# Sixteen Mutants of a Minibinder Against a Histidine Kinase

The target is a histidine kinase from Spirochaetota; the chain shown may be one domain of it.

Target sequence: MHYTLCDMIADITANSVEAGATHITLECIQTQDALDVTVADNGKGMSSETLVKAEDPFFTDGKKHPNRKVGLGIPFLIQTAEETDGSWDIQSVPGKGTTVTMKFNLANIDTPPVGNLPDLFLDVLTLPGNYDMDIHRTHDAAGLDYTVNRNELKDALGGELESAESQILLRKFIESQEV

Starting binder sequence: EEERERFEDAERYEFEYDDETYYLYYTDDGRLIIVNEDNDEPVEVRVSGFDPEIIEKFGELIVRLFISLALRRRRR

Backbone model:
């Protein structure tokens, strides 16, 4: 199956939850020729040494995926951005958190497809964990500019996001924002 | 000329939320319309794939979810 920009963004956002973040910001700014994405968290952060290892596609713990790059969102981001005239930046401070910035060139034919933004937003809003999240989405050619907040959505849905009915309604809500 | 009700032919659903009565309409062209009993400020959104069973089962959550959006946008 095709690996999309949304798949990559979901992998990177899941890292924020795994880092113990209590708040995550996801910004997706789309123009005709660019998708600019920022994922910022207040998780445990990374030392300079840990960050260098996270950026290296060949650095693994040897037992999880010794012959595969599955689950290597940061190395894959770097490869994609560098091969398609995009850019990337990672700022991380131990004890403070991590901010990943991604700029994808949508005019380059080798850039992966964007994918489905409602699926991405549903996925990252419903990860297991006690975190809050703000998503800000713009698409200037489509006239879109909206923000959603995870705890507000959870409250509106009766205090949980995991049931089938909550996910059906959440999906419909996000899709309505994209029209 | 008087405005015709754009959702006159749509089935109307009634729900209680936060001590208010809300009416919910879903039109065959994919519009979800939520109004309170006083009909002061309707929320209208385009959403595909809402069928009557979903609206009947989850209407209160639908009202809460989409009304919360309308309040947030006005306060902003």

Every structure, contact and ranking below was computed by a structure prediction model rather than measured, so each effect on binding is best read as a reasonable guess.

## Mutant 1: G49Q, R64V, F66H

Three binder positions changed together. G49, in a loop, came only slightly within reach of the target's K172. R64, on the binder's second helix, hydrogen-bonded through its side chain to the backbone of target D155 and lay against A156. F66, on the same helix, rested on target F173.

The mutant ranked worse than the starting design, which remained the running best. The model found no dependable placement for it, so there were no new contacts to read. One likely factor is that valine, being nonpolar, could not replace the hydrogen bond made by R64, but the three mutations were not separated.

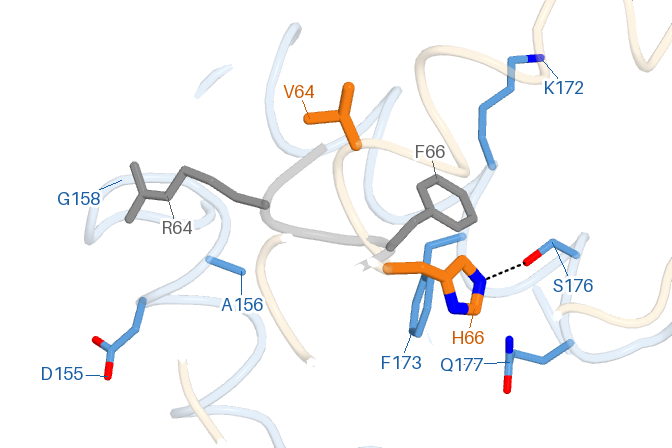
Close-up of F66H and R64V, with the old side chains in gray, the new ones in orange and target residues including D155, A156 and F173 in blue. Throughout, dashed lines are the polar contacts of just the one model drawn; a bond that most other predictions lack is treated as absent in the text.

## Mutant 2: L61I, I62M, R64G

All three mutations fell on helix 2. L61 packed against target L157 and L169, I62 against L169, and R64 made the contacts with D155 and A156 described above.

This one also ranked worse, and the running best stayed as it was. Again the prediction offered no reliable pose. Glycine has no side chain with which to reach the target, so the loss of R64 probably mattered, though the trio cannot show how much.

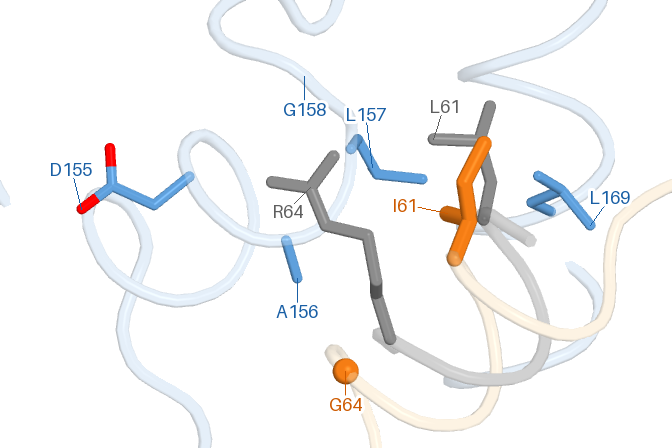
Close-up of L61I and R64G, near target residues D155, A156, L157 and L169.

## Mutant 3: F50Y, I62V, R72K

F50, in a loop, packed on target L169 and K172. I62 lay against L169. R72, toward the end of helix 2, formed a salt bridge with target E152.

The mutant ranked worse than the running best, which was kept, and its position on the target could not be predicted with any assurance. Lysine keeps the positive charge of arginine, so retaining charge at position 72 was evidently not enough to offset whatever the set of three had cost.

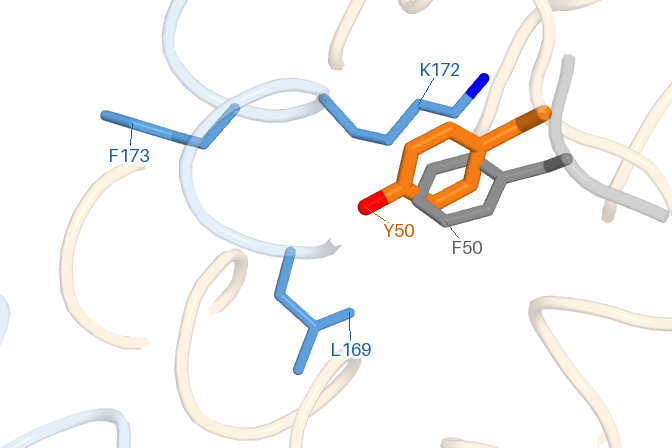
Close-up of F50Y, near target residues L169, K172 and F173.

## Mutant 4: R74A

This was a single mutation. R74 sat on helix 2 but held no lasting contact with the target, and alanine removed its long, charged side chain.

Even so, the mutant ranked worse, and R74 was retained. The model no longer placed the binder convincingly. The contacts do not explain why.

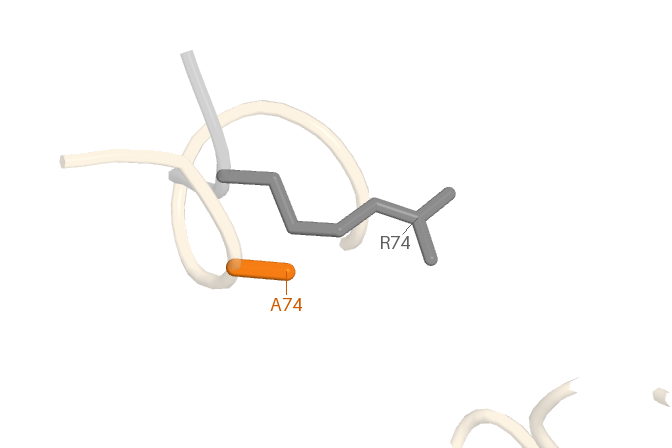
Close-up of R74A, with the mutant laid onto the earlier design's pose; no target residue is close enough to be drawn.

## Mutant 5: L61I

Here L61I, part of mutant 2, was tried alone. The leucine packed on target L157 and L169.

The mutant ranked level with the running best, which was left unchanged. Isoleucine packed on the same two target residues, probably because it is as greasy as leucine and similar in size. The poor showing of mutant 2 therefore seems to have needed I62M, R64G or the combination.

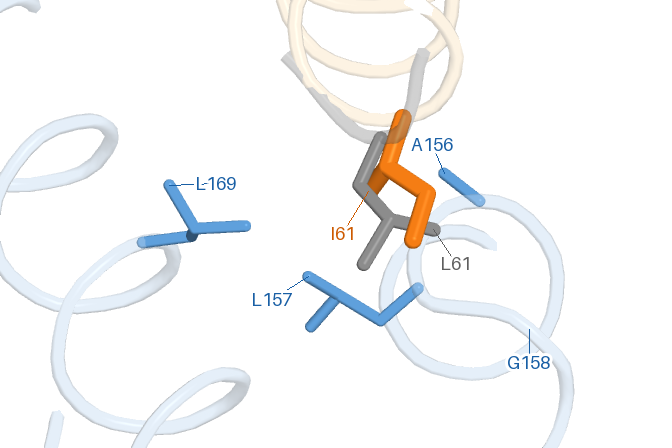
Close-up of L61I, near target residues A156, L157 and L169.

## Mutant 6: F58H, L61V, F66Y

F58, on helix 2, packed on target E165 and L169. L61 covered L157 and L169, and F66 rested on F173.

This mutant ranked better and became the running best, so all three mutations were carried forward. H58 and V61 kept the contacts of the residues they replaced. Y66 still packed on F173, now touched S176 as well, and hydrogen-bonded to S176 and to the backbone of K172. The tyrosine hydroxyl, which phenylalanine lacks, is a plausible source of the gain, but the trio was never split.

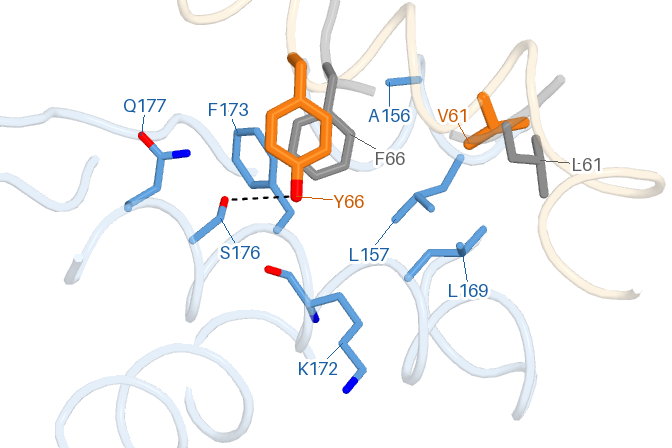
Close-up of F66Y and L61V, near target residues L157, L169, K172, F173 and S176.

## Mutant 7: V45E

V45 lay on a strand of the binder and, in the running best, only grazed target S176. The mutation exchanged a greasy side chain for an acidic one.

It ranked about the same, and V45 was kept. E45 had no lasting contact, while the surroundings shifted. R46 hydrogen-bonded to the backbone of S176, S68 to E152, and R72 formed a salt bridge with D134; I62 lost its packing on L169, and Y66 its hydrogen bond to the backbone of K172. These gains and losses may roughly have cancelled.

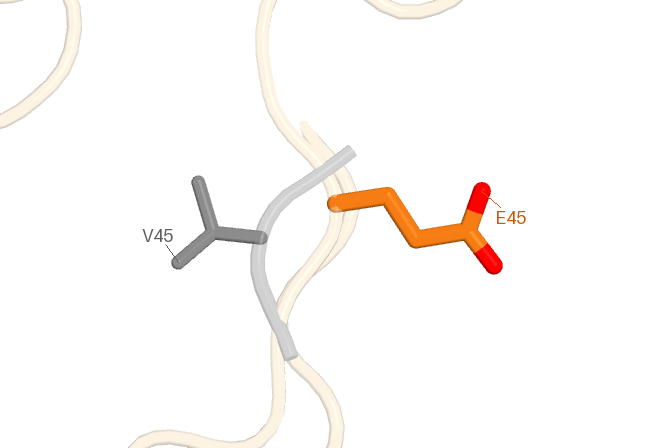
Close-up of V45E, with the old binder laid onto the new pose; no target residue is close enough to be drawn.

## Mutant 8: R64Q, Y66F, R73Q

R64 now hydrogen-bonded to the backbone of A156 and packed on that residue. Y66 had its contacts with K172, F173 and S176. R73, also on helix 2, packed on target Y146 and hydrogen-bonded to Q177.

The mutant ranked worse, so none of the three was adopted, and no clear pose emerged. Y66F removed the hydroxyl that had hydrogen-bonded to the target, a likely contributor, though two arginines were lost at the same time.

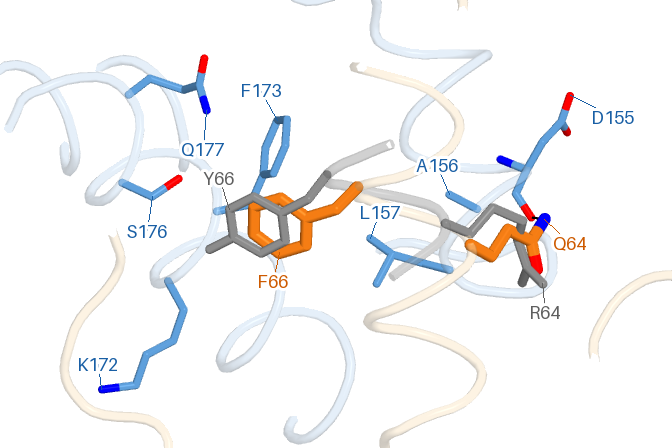
Close-up of Y66F and R64Q, near target residues A156, K172, F173 and S176.

## Mutant 9: L71A

L71 was a helix 2 residue without a steady contact to the target. Alanine is much smaller but still nonpolar.

The mutant ranked better, and L71A joined the running best. A71 did not touch the target either, so the interface contacts leave the improvement unexplained.

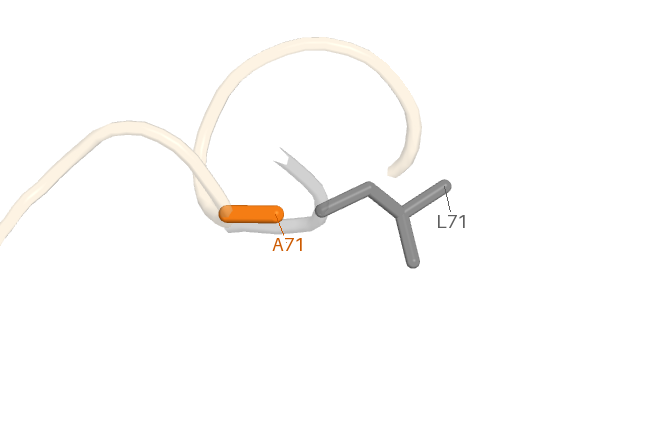
Close-up of L71A; no target residue is close enough to be drawn.

## Mutant 10: I54L, L69Q, R73E

All three positions were on helix 2. I54 barely met target L169. L69 packed on L153 and F173. R73 packed on Y146 and Q177 and hydrogen-bonded to the backbone of S176, Q177 and V179.

It ranked better and became the running best with all three mutations. L54 packed on L169 and K172. Q69 kept F173 and hydrogen-bonded to the backbone of T147, as did E73, which still packed on Y146. Nearby, R72 gained a salt bridge with D134, a hydrogen bond to T147 and packing on V148, while V47 lost K172. Polar side chains at 69 and 73 probably suited this stretch because they could hydrogen-bond to exposed backbone, but credit belongs to the set.

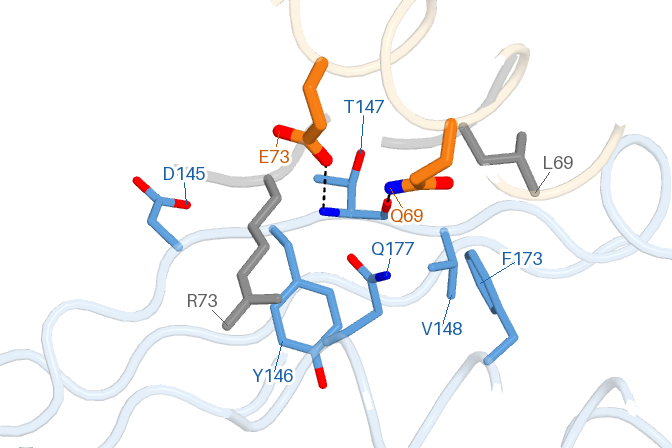
Close-up of R73E and L69Q, with the old binder laid onto the new pose, near target residues Y146, T147, F173 and Q177.

## Mutant 11: R46P, K57E, E73R

R46, on a strand, packed on target V179. K57, on helix 2, formed a salt bridge with E165. E73 had the contacts with Y146 and T147 just described, and E73R restored the original arginine.

The mutant ranked far worse, and the running best was retained. P46 made only faint contact with S176 and V179, and E57 had no steady partner. R73 regained Q177 and V179, and R74 packed on D145, but I62 lost L169, and Q69 and R72 lost their hydrogen bonds to T147. K57E placed an acid where a lysine had paired with the acidic E165, a probable part of the cost.

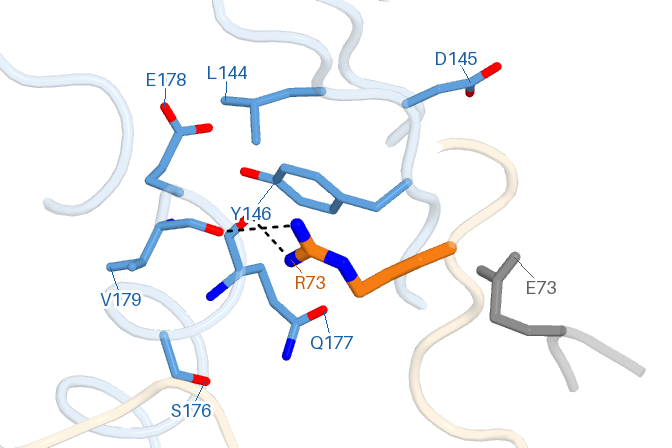
Close-up of E73R, with the old binder laid onto the new pose, near target residues D145, Y146, Q177 and V179.

## Mutant 12: E2S, V35I, V47A

E2, on the first helix, and V35, on a strand, had no steady target contact. V47, in a loop, just brushed S176.

The mutant ranked better, and all three mutations entered the running best. S2 and I35 remained clear of the target, and A47 brushed S176 as valine had. Nothing in the contacts accounts for the improvement.

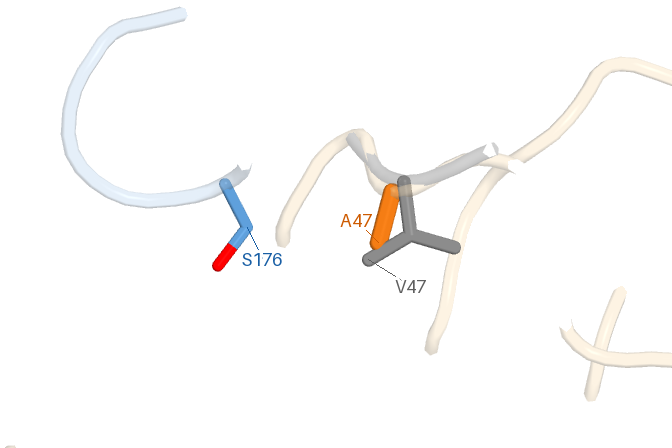
Close-up of V47A, near target residue S176.

## Mutant 13: Y23T

Y23 sat on a strand of the binder, away from the target. Threonine is smaller and not aromatic.

The mutant ranked worse, and Y23 stayed. T23 made no target contact, but E73, elsewhere in the binder, lost its packing on Y146. Any influence of position 23 was presumably indirect, and its route is unclear.

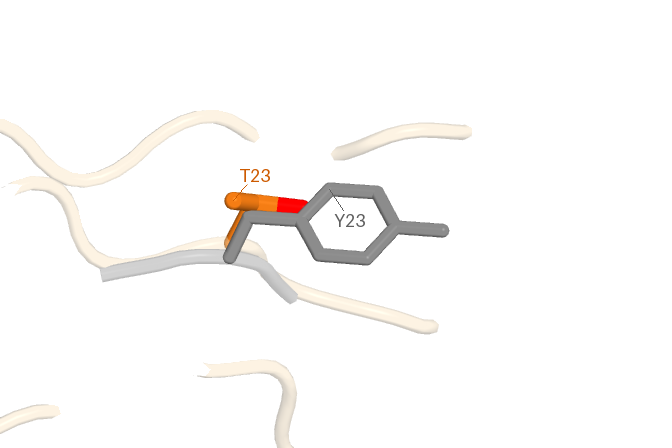
Close-up of Y23T; no target residue is close enough to be drawn.

## Mutant 14: R76D

R76, the binder's final residue, hydrogen-bonded to target H136 and to the backbone of D145, formed a salt bridge with D145 and packed on T147. The mutation reversed its charge.

It ranked worse, and R76 was kept. D76 had only a weak contact with T147. R72 lost its hydrogen bond to T147, and E73 lost its contacts with Y146 and T147. An acid facing the acidic D145 would be expected to repel rather than attract, and here no other mutation clouds the reading.

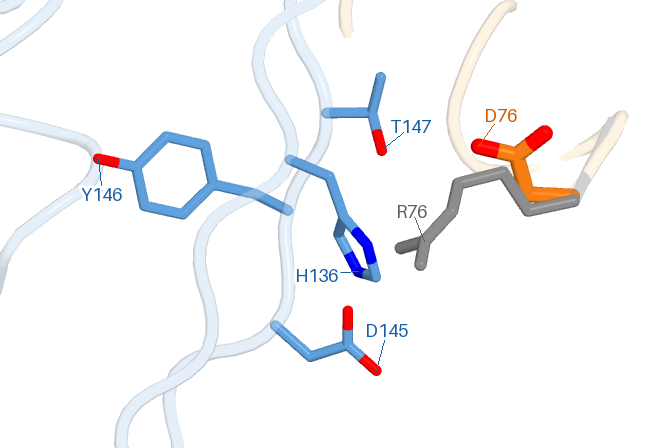
Close-up of R76D, near target residues H136, D145, Y146 and T147.

## Mutant 15: Y66D, R72H, R75M

Y66 packed on F173 and S176 and hydrogen-bonded to S176. R72 formed salt bridges with D134 and E152, hydrogen-bonded to T147 and packed on T147 and V148. R75, also on helix 2, formed a salt bridge with E152.

The mutant ranked far worse, leaving the running best in place, and the model could not settle the binder on the target. R75M certainly removed a positive charge that had faced E152, which probably hurt, but the three effects cannot be told apart.

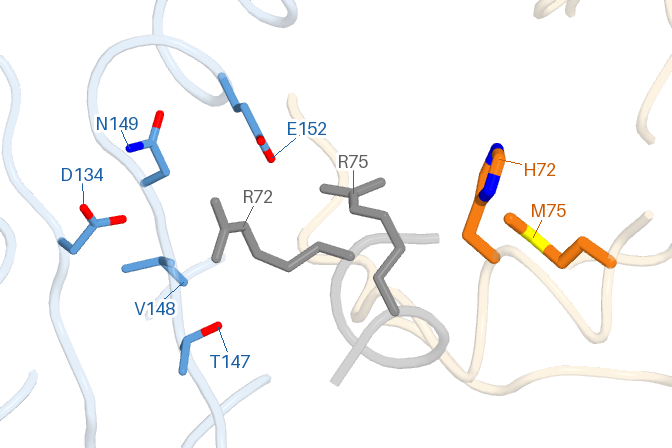
Close-up of R72H and R75M, with the mutant laid onto the earlier design's pose, near target residues D134, T147, V148 and E152.

## Mutant 16: R46I, Y66F, R72T

R46 packed on V179, while Y66 and R72 made the contacts listed for mutant 15.

This mutant too ranked far worse, and none of its mutations was kept. I46 had no steady contact, F66 held F173 but lost S176, and T72 kept only its packing on T147. R76 gained a hydrogen bond to T147. Uncharged threonine could not form the salt bridges of R72, a likely share of the loss.

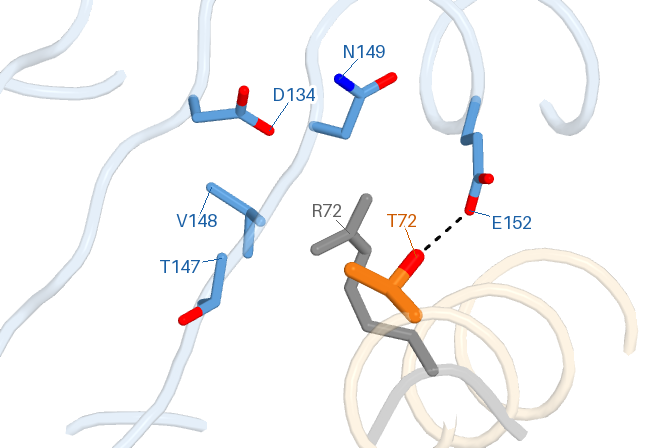
Close-up of R72T, near target residues D134, T147, V148 and E152.

## The Overall Best Design

The best design was mutant 12, which ranked far better than the start. It carried E2S, V35I, V47A, I54L, F58H, L61V, F66Y, L69Q, L71A and R73E.

Final binder sequence: ESERERFEDAERYEFEYDDETYYLYYTDDGRLIIINEDNDEPVEVRASGFDPELIEKHGEVIVRLYISQAARERRR

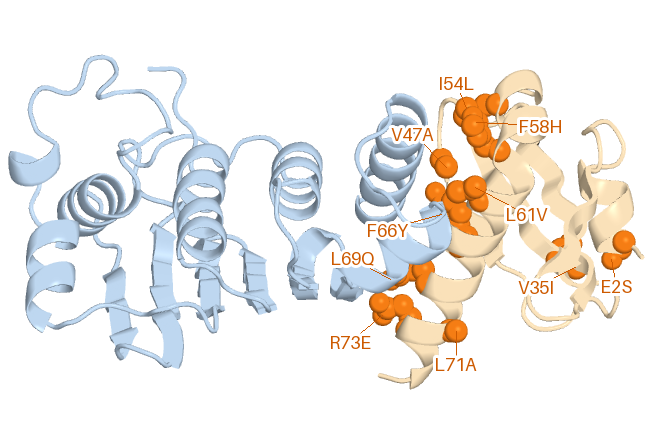
The whole final complex, with the target in pale blue, the binder in pale orange and the side chains that differ from the start as orange spheres.

## What This Target Wants From a Binder

The predictions favor a binder whose second helix carries most of the interface. Its greasy face, at positions 54, 61, 62 and 65, meets target L157, L169 and F173. Position 61 accepted isoleucine without change and valine within a successful trio, so it seems to need a nonpolar side chain more than a particular one. Histidine was tolerated at 58 in that same trio.

At 66, the predictions favor tyrosine, which can pack on F173 and hydrogen-bond to S176. Histidine, aspartate and a return to phenylalanine all appeared in mutants that ranked worse, though always with other mutations.

Toward the end of the helix, the target offers acidic residues, D134, D145 and E152, which suit arginines at 72, 75 and 76. The evidence is firmest at 76, where aspartate alone ranked worse. Replacements at 72 and 75 failed only in company, as did every replacement of R64. Glutamine at 69 and glutamate at 73 seem to suit the backbone of T147, although they arrived together.

The predictions advise against acids facing target acids, and against trimming arginines that pair with them. They also counsel caution away from the interface: R74A and Y23T ranked worse and L71A better, without contacts to explain any of them.